# An antibody Fv against a Clostridiaceae sporulation-like protein

Let's begin with the surface our antibody covers. The target is a putative sporulation-like protein from Clostridiaceae, and the site spans strands bearing hydrophobic and acidic side chains, a loop rich in phenylalanine and lysine, and a leucine-rich tail ending in glutamate. Every structure and binding outcome here is a computer prediction, with no laboratory measurement behind it.

Here is the target: MIDMSFSLNDLKSMEVIDVSIGAKIGYISDYMIDTNTFRVLSIIVSYGKVSWFFKNNCLEIPWEKIMKIGLDVILVDGSNMDLLLE

And here is our starting antibody: VH: EVQLVESGGGLVKPGGSLRLSCAASGFTLSRYIMHWVRQTPEKRLEWVATIRRLYNETYFPDSVKGRFTISRDNAKNSLYLQMNSLRAEDTAVYYCARLPEYLPRLGIYQEDVWGQGTTVTVSS VL: DIVMTQTPLSLSVTPGQPASISCKSSFRLGDNDDDIELNWYLQKPGQSPQLLIYYVSNRASGVPDRFSGSGSGTDFTLKISRVEAEDVGVYYCMQENSNSKTFGGGTKVEIK

Backbone model:
């Protein structure tokens, strides 16, 4: 049993990994929050080389796809997920 | 069935305004980068607007920048193109489109989706 | 803006014969030979454009393997190894970058 709370800023320091394909995705750059329920809907994860001249290379990952939040990594299930590029 | 349906085209005088609508079905429009592409009477294709998913970022070519605005209504699952200060060269068939996205490292490929188009004629 | 120049403007092809369409950009596409956002579309008579090839050489779903794309830098090519009646239409290349998306002028393919 993990007795865990993390600040949103703490989560940004953790690497996001898609366990379905064994791939490193990147790091959280932002969150999407439901303003009616005040819950996190999704994380925004930056992938690849960052270039502020070309736009964020990022994906939106629904919160329910997070399998585990560890100390240094966040594991997501990318199977059957509609990952959306920016 | 994934589908885009445009509407709101018509005849308008130069300097006028027109608002195009695009209704999406079979997918949630707000989850995708969406575009407007037009086809001139000479059959040339021209990109005219993009709205990204995040941060309401929008992009336009110089030919329409400042005159056209793109927006979406998530509740209606619809995309809009507001066209102001219309000119004769804006005469075209306007397509609402979801263009392909590809990132092989993460196994991502998104297919294109195009509507049937709606015709805008700018004439005296 | 990046200008995309297609040649030829039209092709009349005997069924079963190959066809080749050139697309040249006014500026190098991509940061290097990876991540070149150069797509090919086919617009059949009376239809909307539909994706044929994405990112230079990848066939879209349902596209027969007689279609192939290649190229790098500024020079890109679409080849049809054996033209069939269903391949009639106008072919467009399209590039995209963070600032703009530009189409080639189109190549009309007809059957003799």
């Amino acid at each position: 049993m993990i007795d865990m709370s993390f600040s949103l800023n703490d989560l940004k320091s953790m690497e996001v990994i898609d366990v379905s394909i064994g791939a490193k995705i990147g790091y959280i750059s932002d969150y999407m929050i439901d303003t009616n329920t005040f819950r996190v809907l999704s994380i925004i994860v930056s992938y690849g080389k960052v270039s502020w001249f070309f736009k964020n290379n990022c994906l939106e990952i629904p919160w329910e796809k997070i399998m585990k939040i560890g100390l240094d990594v966040i594991l997501v299930d990318g199977s059957n997920m509609d990952l959306l590029l920016e | 069935e994934v589908q885009l349906v445009e509407s709101g085209g018509g005849l308008v005088k130069p300097g006028g305004s027109l608002r195009l609508s695009c209704a999406a079905s079979g997918f949630t429009l707000s989850r995708y980068i969406m575009h407007w592409v037009r086809q001139t009477p000479e059959k040339r294709l021209e990109w005219v607007a993009t709205i990204r998913r995040l941060y309401n970022e929008t992009y336009f070519p110089d030919s329409v920048k400042g005159r056209f605005t793109i927006s979406r209504d998530n509740a209606k699952n619809s995309l809009y193109l507001q066209m102001n200060s219309l000119r004769a060269e804006d005469t075209a068939v306007y397509y609402c489109a979801r263009l392909p996205e590809y990132l092989p490292r993460l196994g991502i490929y998104q297919e294109d989706v195009w509507g049937q188009g709606t015709t805008v004629t700018v004439s005296s | 803006d990046i200008v995309m120049t297609q040649t030829p403007l039209s092709l009349s092809v005997t069924p079963g014969q190959p066809a080749s369409i050139s697309c040249k950009s006014s500026f190098r596409l991509g940061d290097n030979d990876d991540d070149i956002e150069l797509n090919w579309y086919l617009q059949k008579p009376g239809q909307s454009p539909q994706l044929l090839i994405y990112y230079v050489s990848n066939r879209a779903s349902g596209v027969p393997d007689r279609f192939s794309g290649s190229g790098s830098g500024t020079d890109f090519t679409l080849k049809i190894s054996r033209v069939e009646a269903e391949d009639v239409g106008v072919y467009y290349c399209m590039q995209e970058n963070s600032n703009s998306k530009t189409f080639g002028g189109g190549t009309k393919v007809e059957i003799k």

HC and LC mark the antibody's heavy and light chains, each numbered sequentially. Every mutant is built on the best design so far and compared with it.

## The HC loops, the target's strands and its tail

We start in CDR-H3 with HC p.Arg105Leu, which is predicted to impair binding. Arginine hydrogen-bonds to the backbone of target Lys24, something a leucine side chain cannot do. That may be the cause, although the mutant cannot be placed reliably.

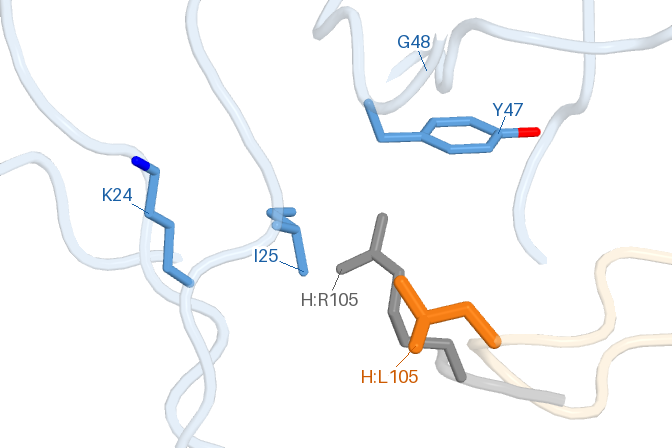
HC p.Arg105Leu, with the old side chain in gray, the new in orange, and target Lys24, Ile25 and Tyr47 in blue. The close-ups each come from a single predicted structure, whose polar contacts are dashed; the discussion ignores those that don't recur across predictions.

In CDR-H2, HC p.Tyr55Arg is far inferior by the score. Tyrosine rests against target Asp30 and hydrogen-bonds to it. Arginine sounds like a natural partner for aspartate, yet no trustworthy complex emerges, so perhaps the ring's shape matters more than charge.

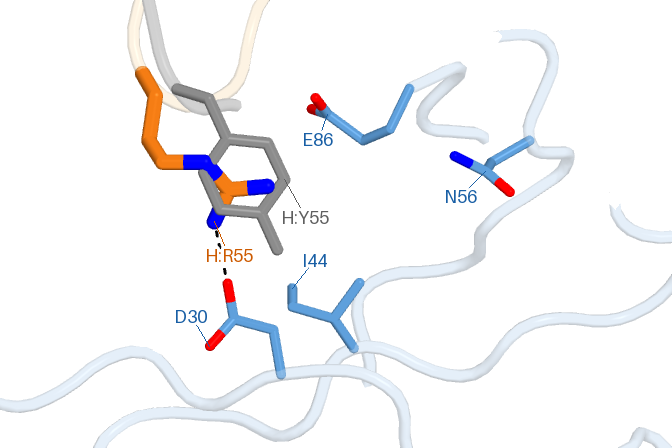
HC p.Tyr55Arg beside target Asp30 and Ile44.

Combining HC p.Ile33Val, p.Leu54Ile and p.Tyr55Gly is predicted to impair binding severely. Originally, Ile33 in CDR-H1 touches target Glu86, while Leu54 and Tyr55 cover target Ile44, Glu86 and Asp30. The mutant's placement is uncertain, and we cannot single out one swap.

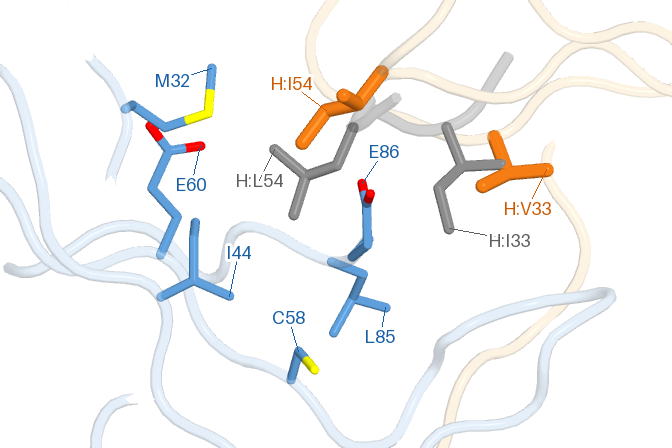
HC p.Leu54Ile and p.Ile33Val near target Ile44 and Glu86.

Back in CDR-H3, HC p.Glu101Arg is predicted to improve binding. Both side chains lie against target Leu85, but a positive charge plausibly suits the acidic tail better. Elsewhere, HC Arg31 gains a salt bridge to target Asp82, and LC Phe27 meets target Phe53. We carry Arg101 forward.

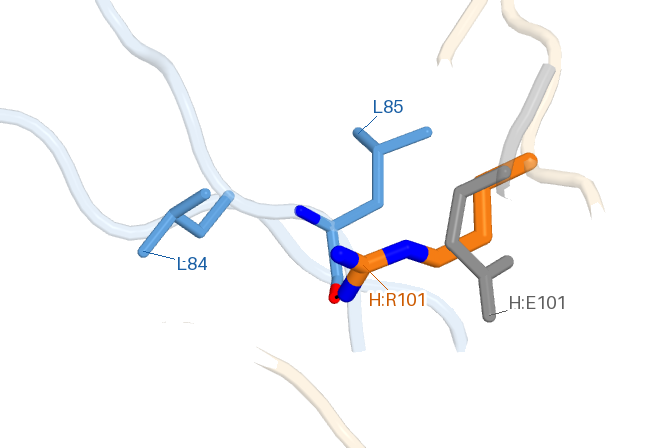
HC p.Glu101Arg beside target Leu84 and Leu85.

Now take HC p.Arg53Ile with LC p.Glu37Arg and p.Asn97Tyr: the score is about level. The salt bridges from HC Arg53 to target Glu60 and Glu86 disappear, as do both LC residues' bonds to target Lys55. Isoleucine's packing against target Leu84 and Glu86 may compensate. We keep none of these swaps.

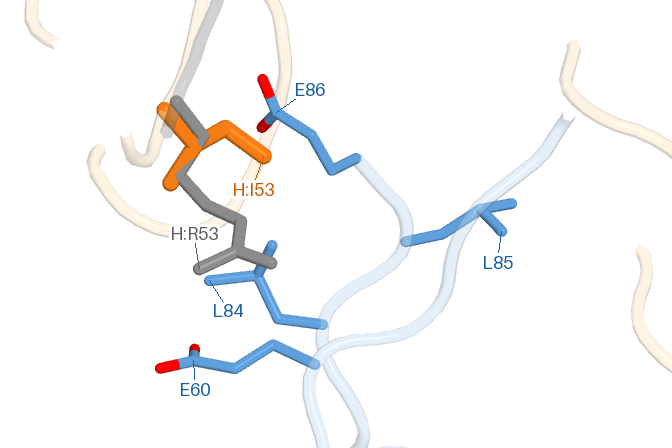
HC p.Arg53Ile among target Glu60, Leu84 and Glu86.

The mutant with HC p.Leu54Ile, p.Tyr55Arg and p.Arg105Gly is inferior by the score. Ile54 retains leucine's contacts, and Arg55 now does form a salt bridge with target Asp30. Gly105, however, gives up hydrogen bonds to the target backbone at Lys24, Ile25 and Tyr47. The new bridge apparently cannot offset the combined losses.

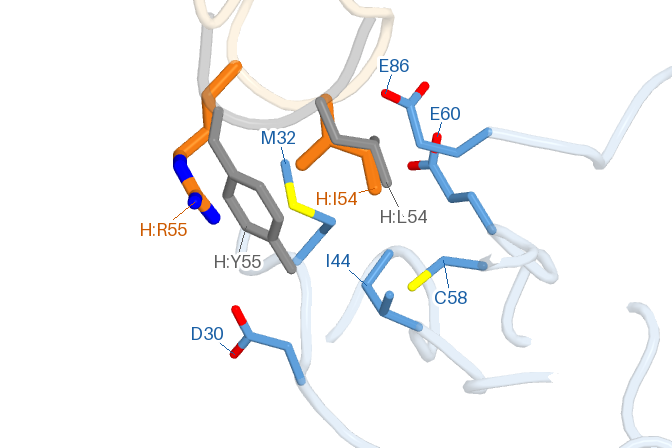
HC p.Leu54Ile and p.Tyr55Arg near target Asp30, Ile44 and Glu86.

What about HC p.Tyr55Ala alone? It is predicted to impair binding. Alanine has no lasting contact with the target, which suggests that tyrosine's ring and hydrogen bond do useful work at target Asp30.

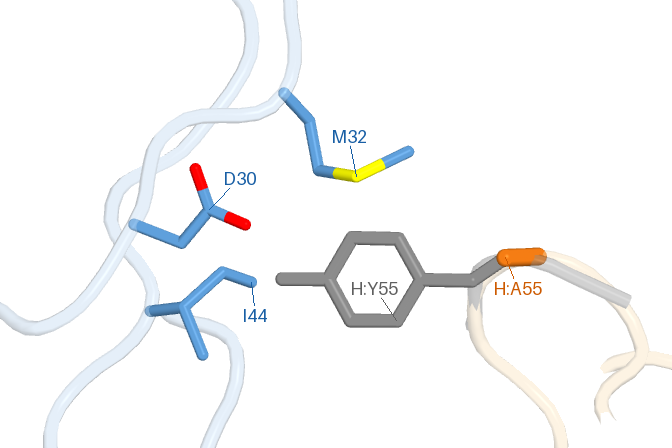
HC p.Tyr55Ala beside target Asp30, Met32 and Ile44.

## The target's Lys55 loop and the tail

Over in CDR-L3, LC p.Glu96Asp leaves predicted binding essentially unchanged. The backbone hydrogen bond to target Lys55 persists, and aspartate adds a salt bridge to it. Surface salt bridges compete with water, which may explain the lack of gain. Glutamate stays.

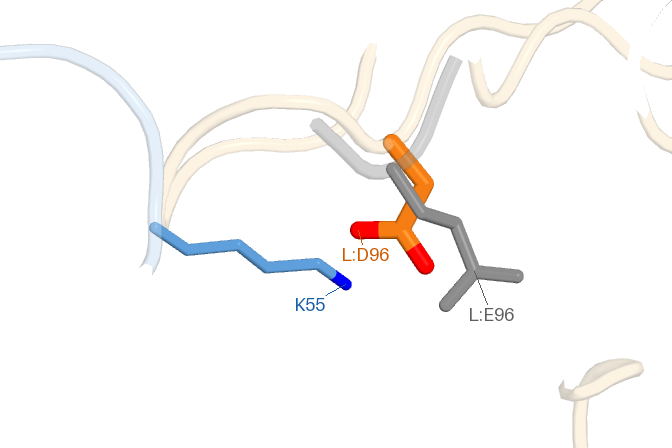
LC p.Glu96Asp beside target Lys55.

HC p.Gln110Thr with LC p.Arg28Phe and p.Asn99Asp is comparable by the score. HC position 110 loses only a glancing contact with target Leu83, LC position 28 still grazes target Phe54, and LC position 99 still leans on target Lys55. Little changes at the interface, and we leave these swaps behind.

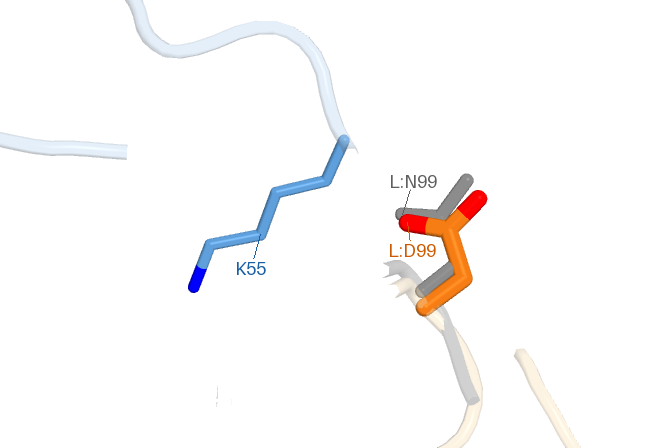
LC p.Asn99Asp next to target Lys55.

Returning to CDR-H3, HC p.Arg101Met is inferior by the score. Methionine still lies against target Leu85; elsewhere, HC Leu54 picks up target Met32 while LC Phe27 loses target Phe53. Since glutamate, methionine and arginine all reach Leu85, arginine's advantage probably comes from its positive, hydrogen-bonding tip.

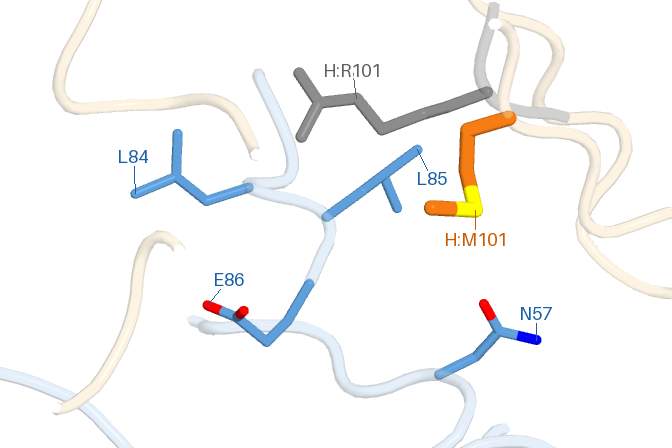
HC p.Arg101Met near target Leu84, Leu85 and Glu86.

In CDR-H2, HC p.Leu54Gln is predicted to impair binding sharply. Leucine nestles against target Ile44 and Glu86, with its backbone hydrogen-bonded to the latter. Glutamine yields no dependable bound structure, so we can only infer that a polar amide fits this partly hydrophobic spot poorly.

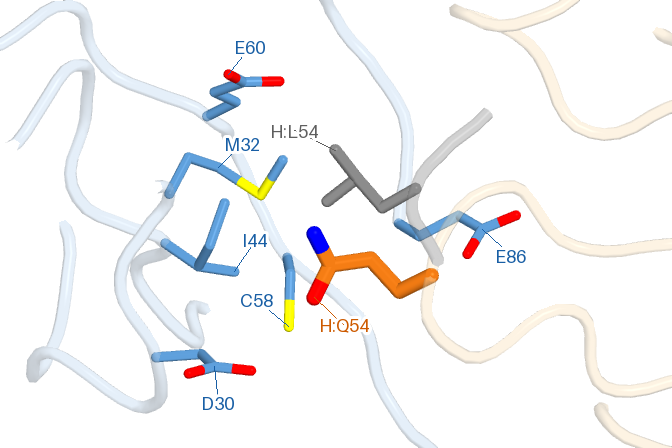
HC p.Leu54Gln among target Met32, Ile44 and Glu86.

In CDR-L3, LC p.Ser98Thr is superior by the score. Serine only brushes target Phe53, Phe54 and Lys55, whereas threonine settles against Phe53. Its extra methyl group likely gives that ring more surface to rest on. Thr98 joins the best design so far.

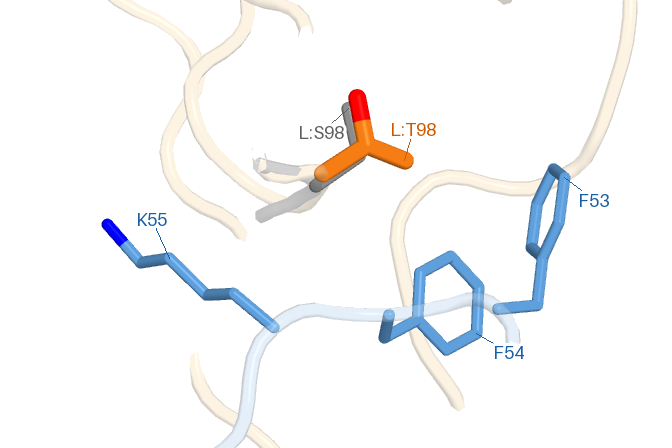
LC p.Ser98Thr beside target Phe53, Phe54 and Lys55.

## The target's aromatic patches and their surroundings

With HC p.Leu106Ile in CDR-H3, predicted binding holds steady. Both isomers contact target Ile25 and Leu59. Isoleucine also reaches target Tyr47, and LC Asp31 meets target Phe54, without evident benefit. Either hydrophobic shape seems adequate, and we retain leucine.

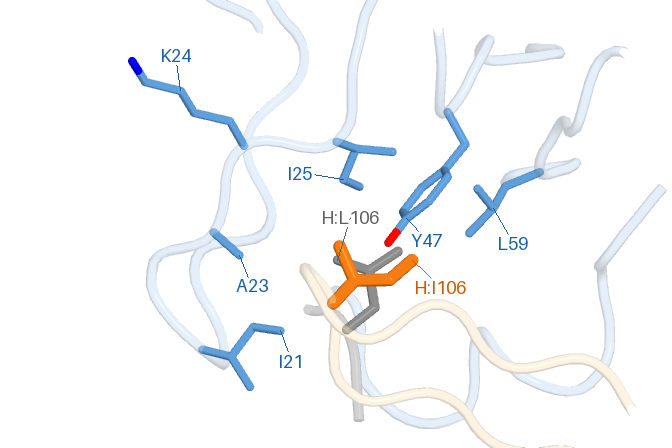
HC p.Leu106Ile among target Ile25, Tyr47 and Leu59.

Next, HC p.Ile33Val with LC p.Phe27Gln and p.Asn97Phe is predicted to impair binding. Valine still touches target Glu86. In CDR-L1, though, position 27 lets go of target Phe53 and Phe54, and LC framework residue Ile2 also loses Phe53. LC Phe97 stays on Phe54 but drops the backbone hydrogen bond to target Lys55. Despite new polar contacts elsewhere, a looser hold on this loop is a plausible cause, though the swaps are not separated.

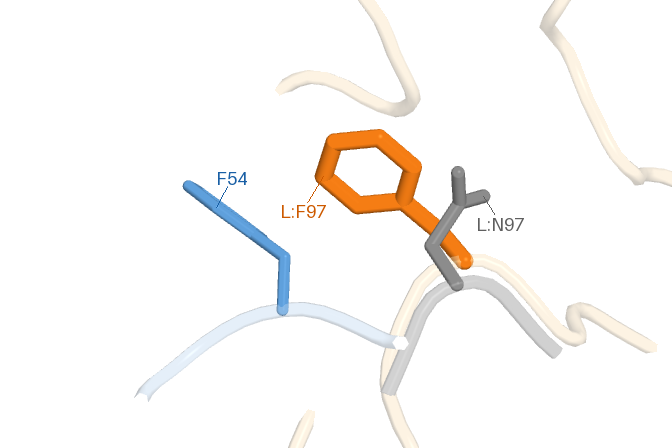
LC p.Asn97Phe beside target Phe54.

Also in CDR-L1, LC p.Asp34Glu makes no real difference to the score. Aspartate skims target Lys49, and the longer glutamate skims target Phe54 as well. The position looks peripheral, and aspartate stays.

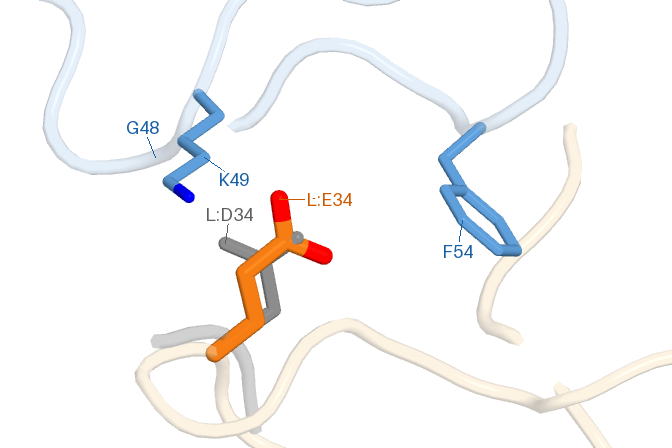
LC p.Asp34Glu near target Lys49 and Phe54.

HC p.Leu103Val and p.Gly107Arg, together with LC p.Glu96Gln, are predicted to improve binding. Valine keeps the contact with target Tyr47, and glutamine keeps the backbone hydrogen bond to target Lys55. In CDR-H3, arginine now lies against target Ile21, where glycine made no stable contact. That added surface may help, but the credit belongs to the group, and we carry all three forward.

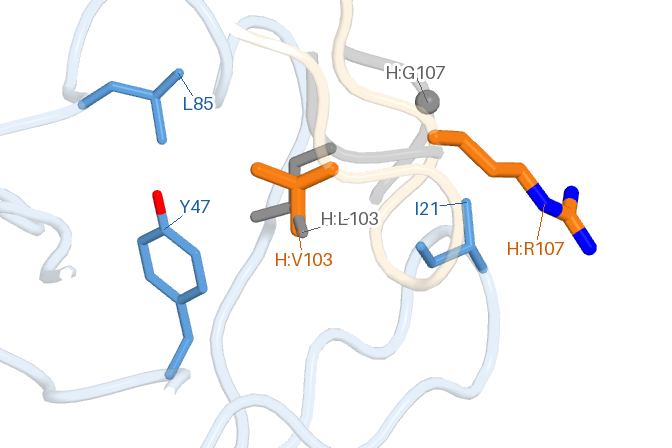
HC p.Leu103Val and p.Gly107Arg near target Ile21, Tyr47 and Leu85.

The mutant with HC p.Arg52Asn, p.Tyr55His and p.Leu106Ala is far inferior by the score. In CDR-H2, asparagine touches target Glu86 without arginine's salt bridge, and histidine loses the hydrogen bond to target Asp30. Alanine no longer covers target Ile25 and Tyr47, and neighboring HC Arg105 loses its bonds to the backbone of target Lys24 and Ile25. These losses probably add up.

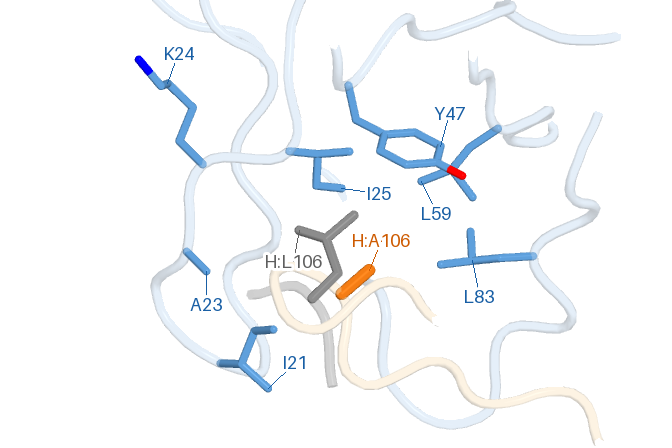
HC p.Leu106Ala among target Ile25, Tyr47 and Leu59.

In CDR-H1, HC p.Ile33Leu is neutral by the score. Leucine rests on target Glu86 as isoleucine does. HC Val103 gains contact with target Leu85 while HC Arg53 loses a hydrogen bond to that residue's backbone, perhaps an even trade. Isoleucine stays.

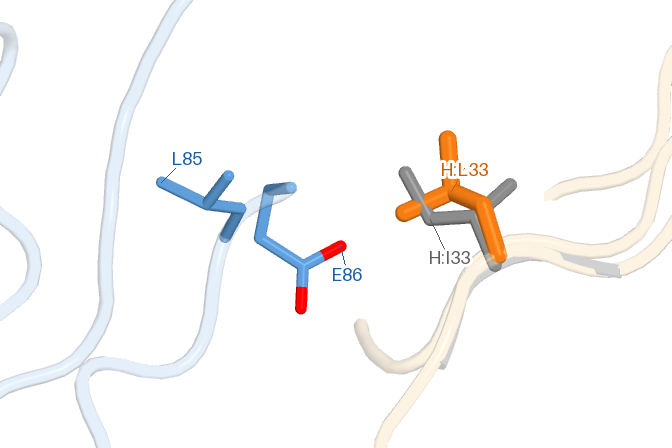
HC p.Ile33Leu beside target Leu85 and Glu86.

## The whole interface

The best design overall carries HC p.Glu101Arg, p.Leu103Val and p.Gly107Arg with LC p.Glu96Gln and p.Ser98Thr. It is far superior to the start by the score, and its interface is predicted with confidence.

Here is its sequence: VH: EVQLVESGGGLVKPGGSLRLSCAASGFTLSRYIMHWVRQTPEKRLEWVATIRRLYNETYFPDSVKGRFTISRDNAKNSLYLQMNSLRAEDTAVYYCARLPRYVPRLRIYQEDVWGQGTTVTVSS VL: DIVMTQTPLSLSVTPGQPASISCKSSFRLGDNDDDIELNWYLQKPGQSPQLLIYYVSNRASGVPDRFSGSGSGTDFTLKISRVEAEDVGVYYCMQQNTNSKTFGGGTKVEIK

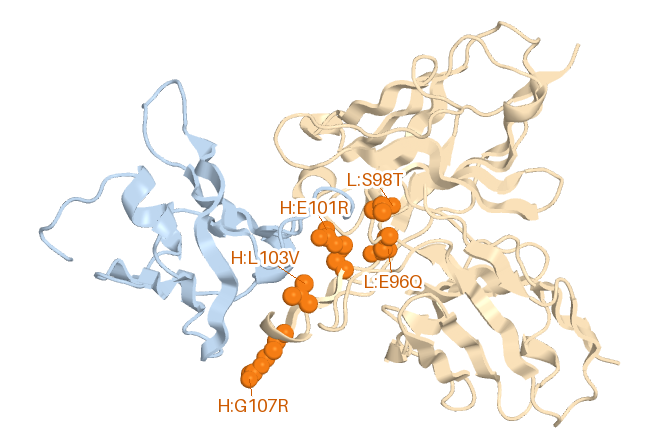
The whole final complex, with the target in pale blue, the antibody in pale orange, and side chains that differ from the start as orange spheres.

So what does this target want? Around its acidic tail, the predictions favor arginine at HC 101 over glutamate or methionine. HC Arg52 and Arg53 supply salt bridges to target Glu86, although Arg53 is replaceable in one combination. Beside them, the preference is for hydrophobic leucine at HC 54, against target Ile44, and tyrosine at HC 55, facing target Asp30.

Around target Ile25 and Tyr47, the predictions favor HC Arg105 for bonding to the backbone and a bulky aliphatic residue at HC 106, with HC Arg107 possibly helping at target Ile21. Target Phe53 and Phe54 appear to want nonpolar surface, supplied by LC Thr98 and probably LC Phe27.

The swaps to avoid, by these predictions, are those that make HC 54 polar, replace the tyrosine at HC 55, or remove arginine from HC 101 or 105. An added salt bridge alone is no assurance of stronger predicted binding.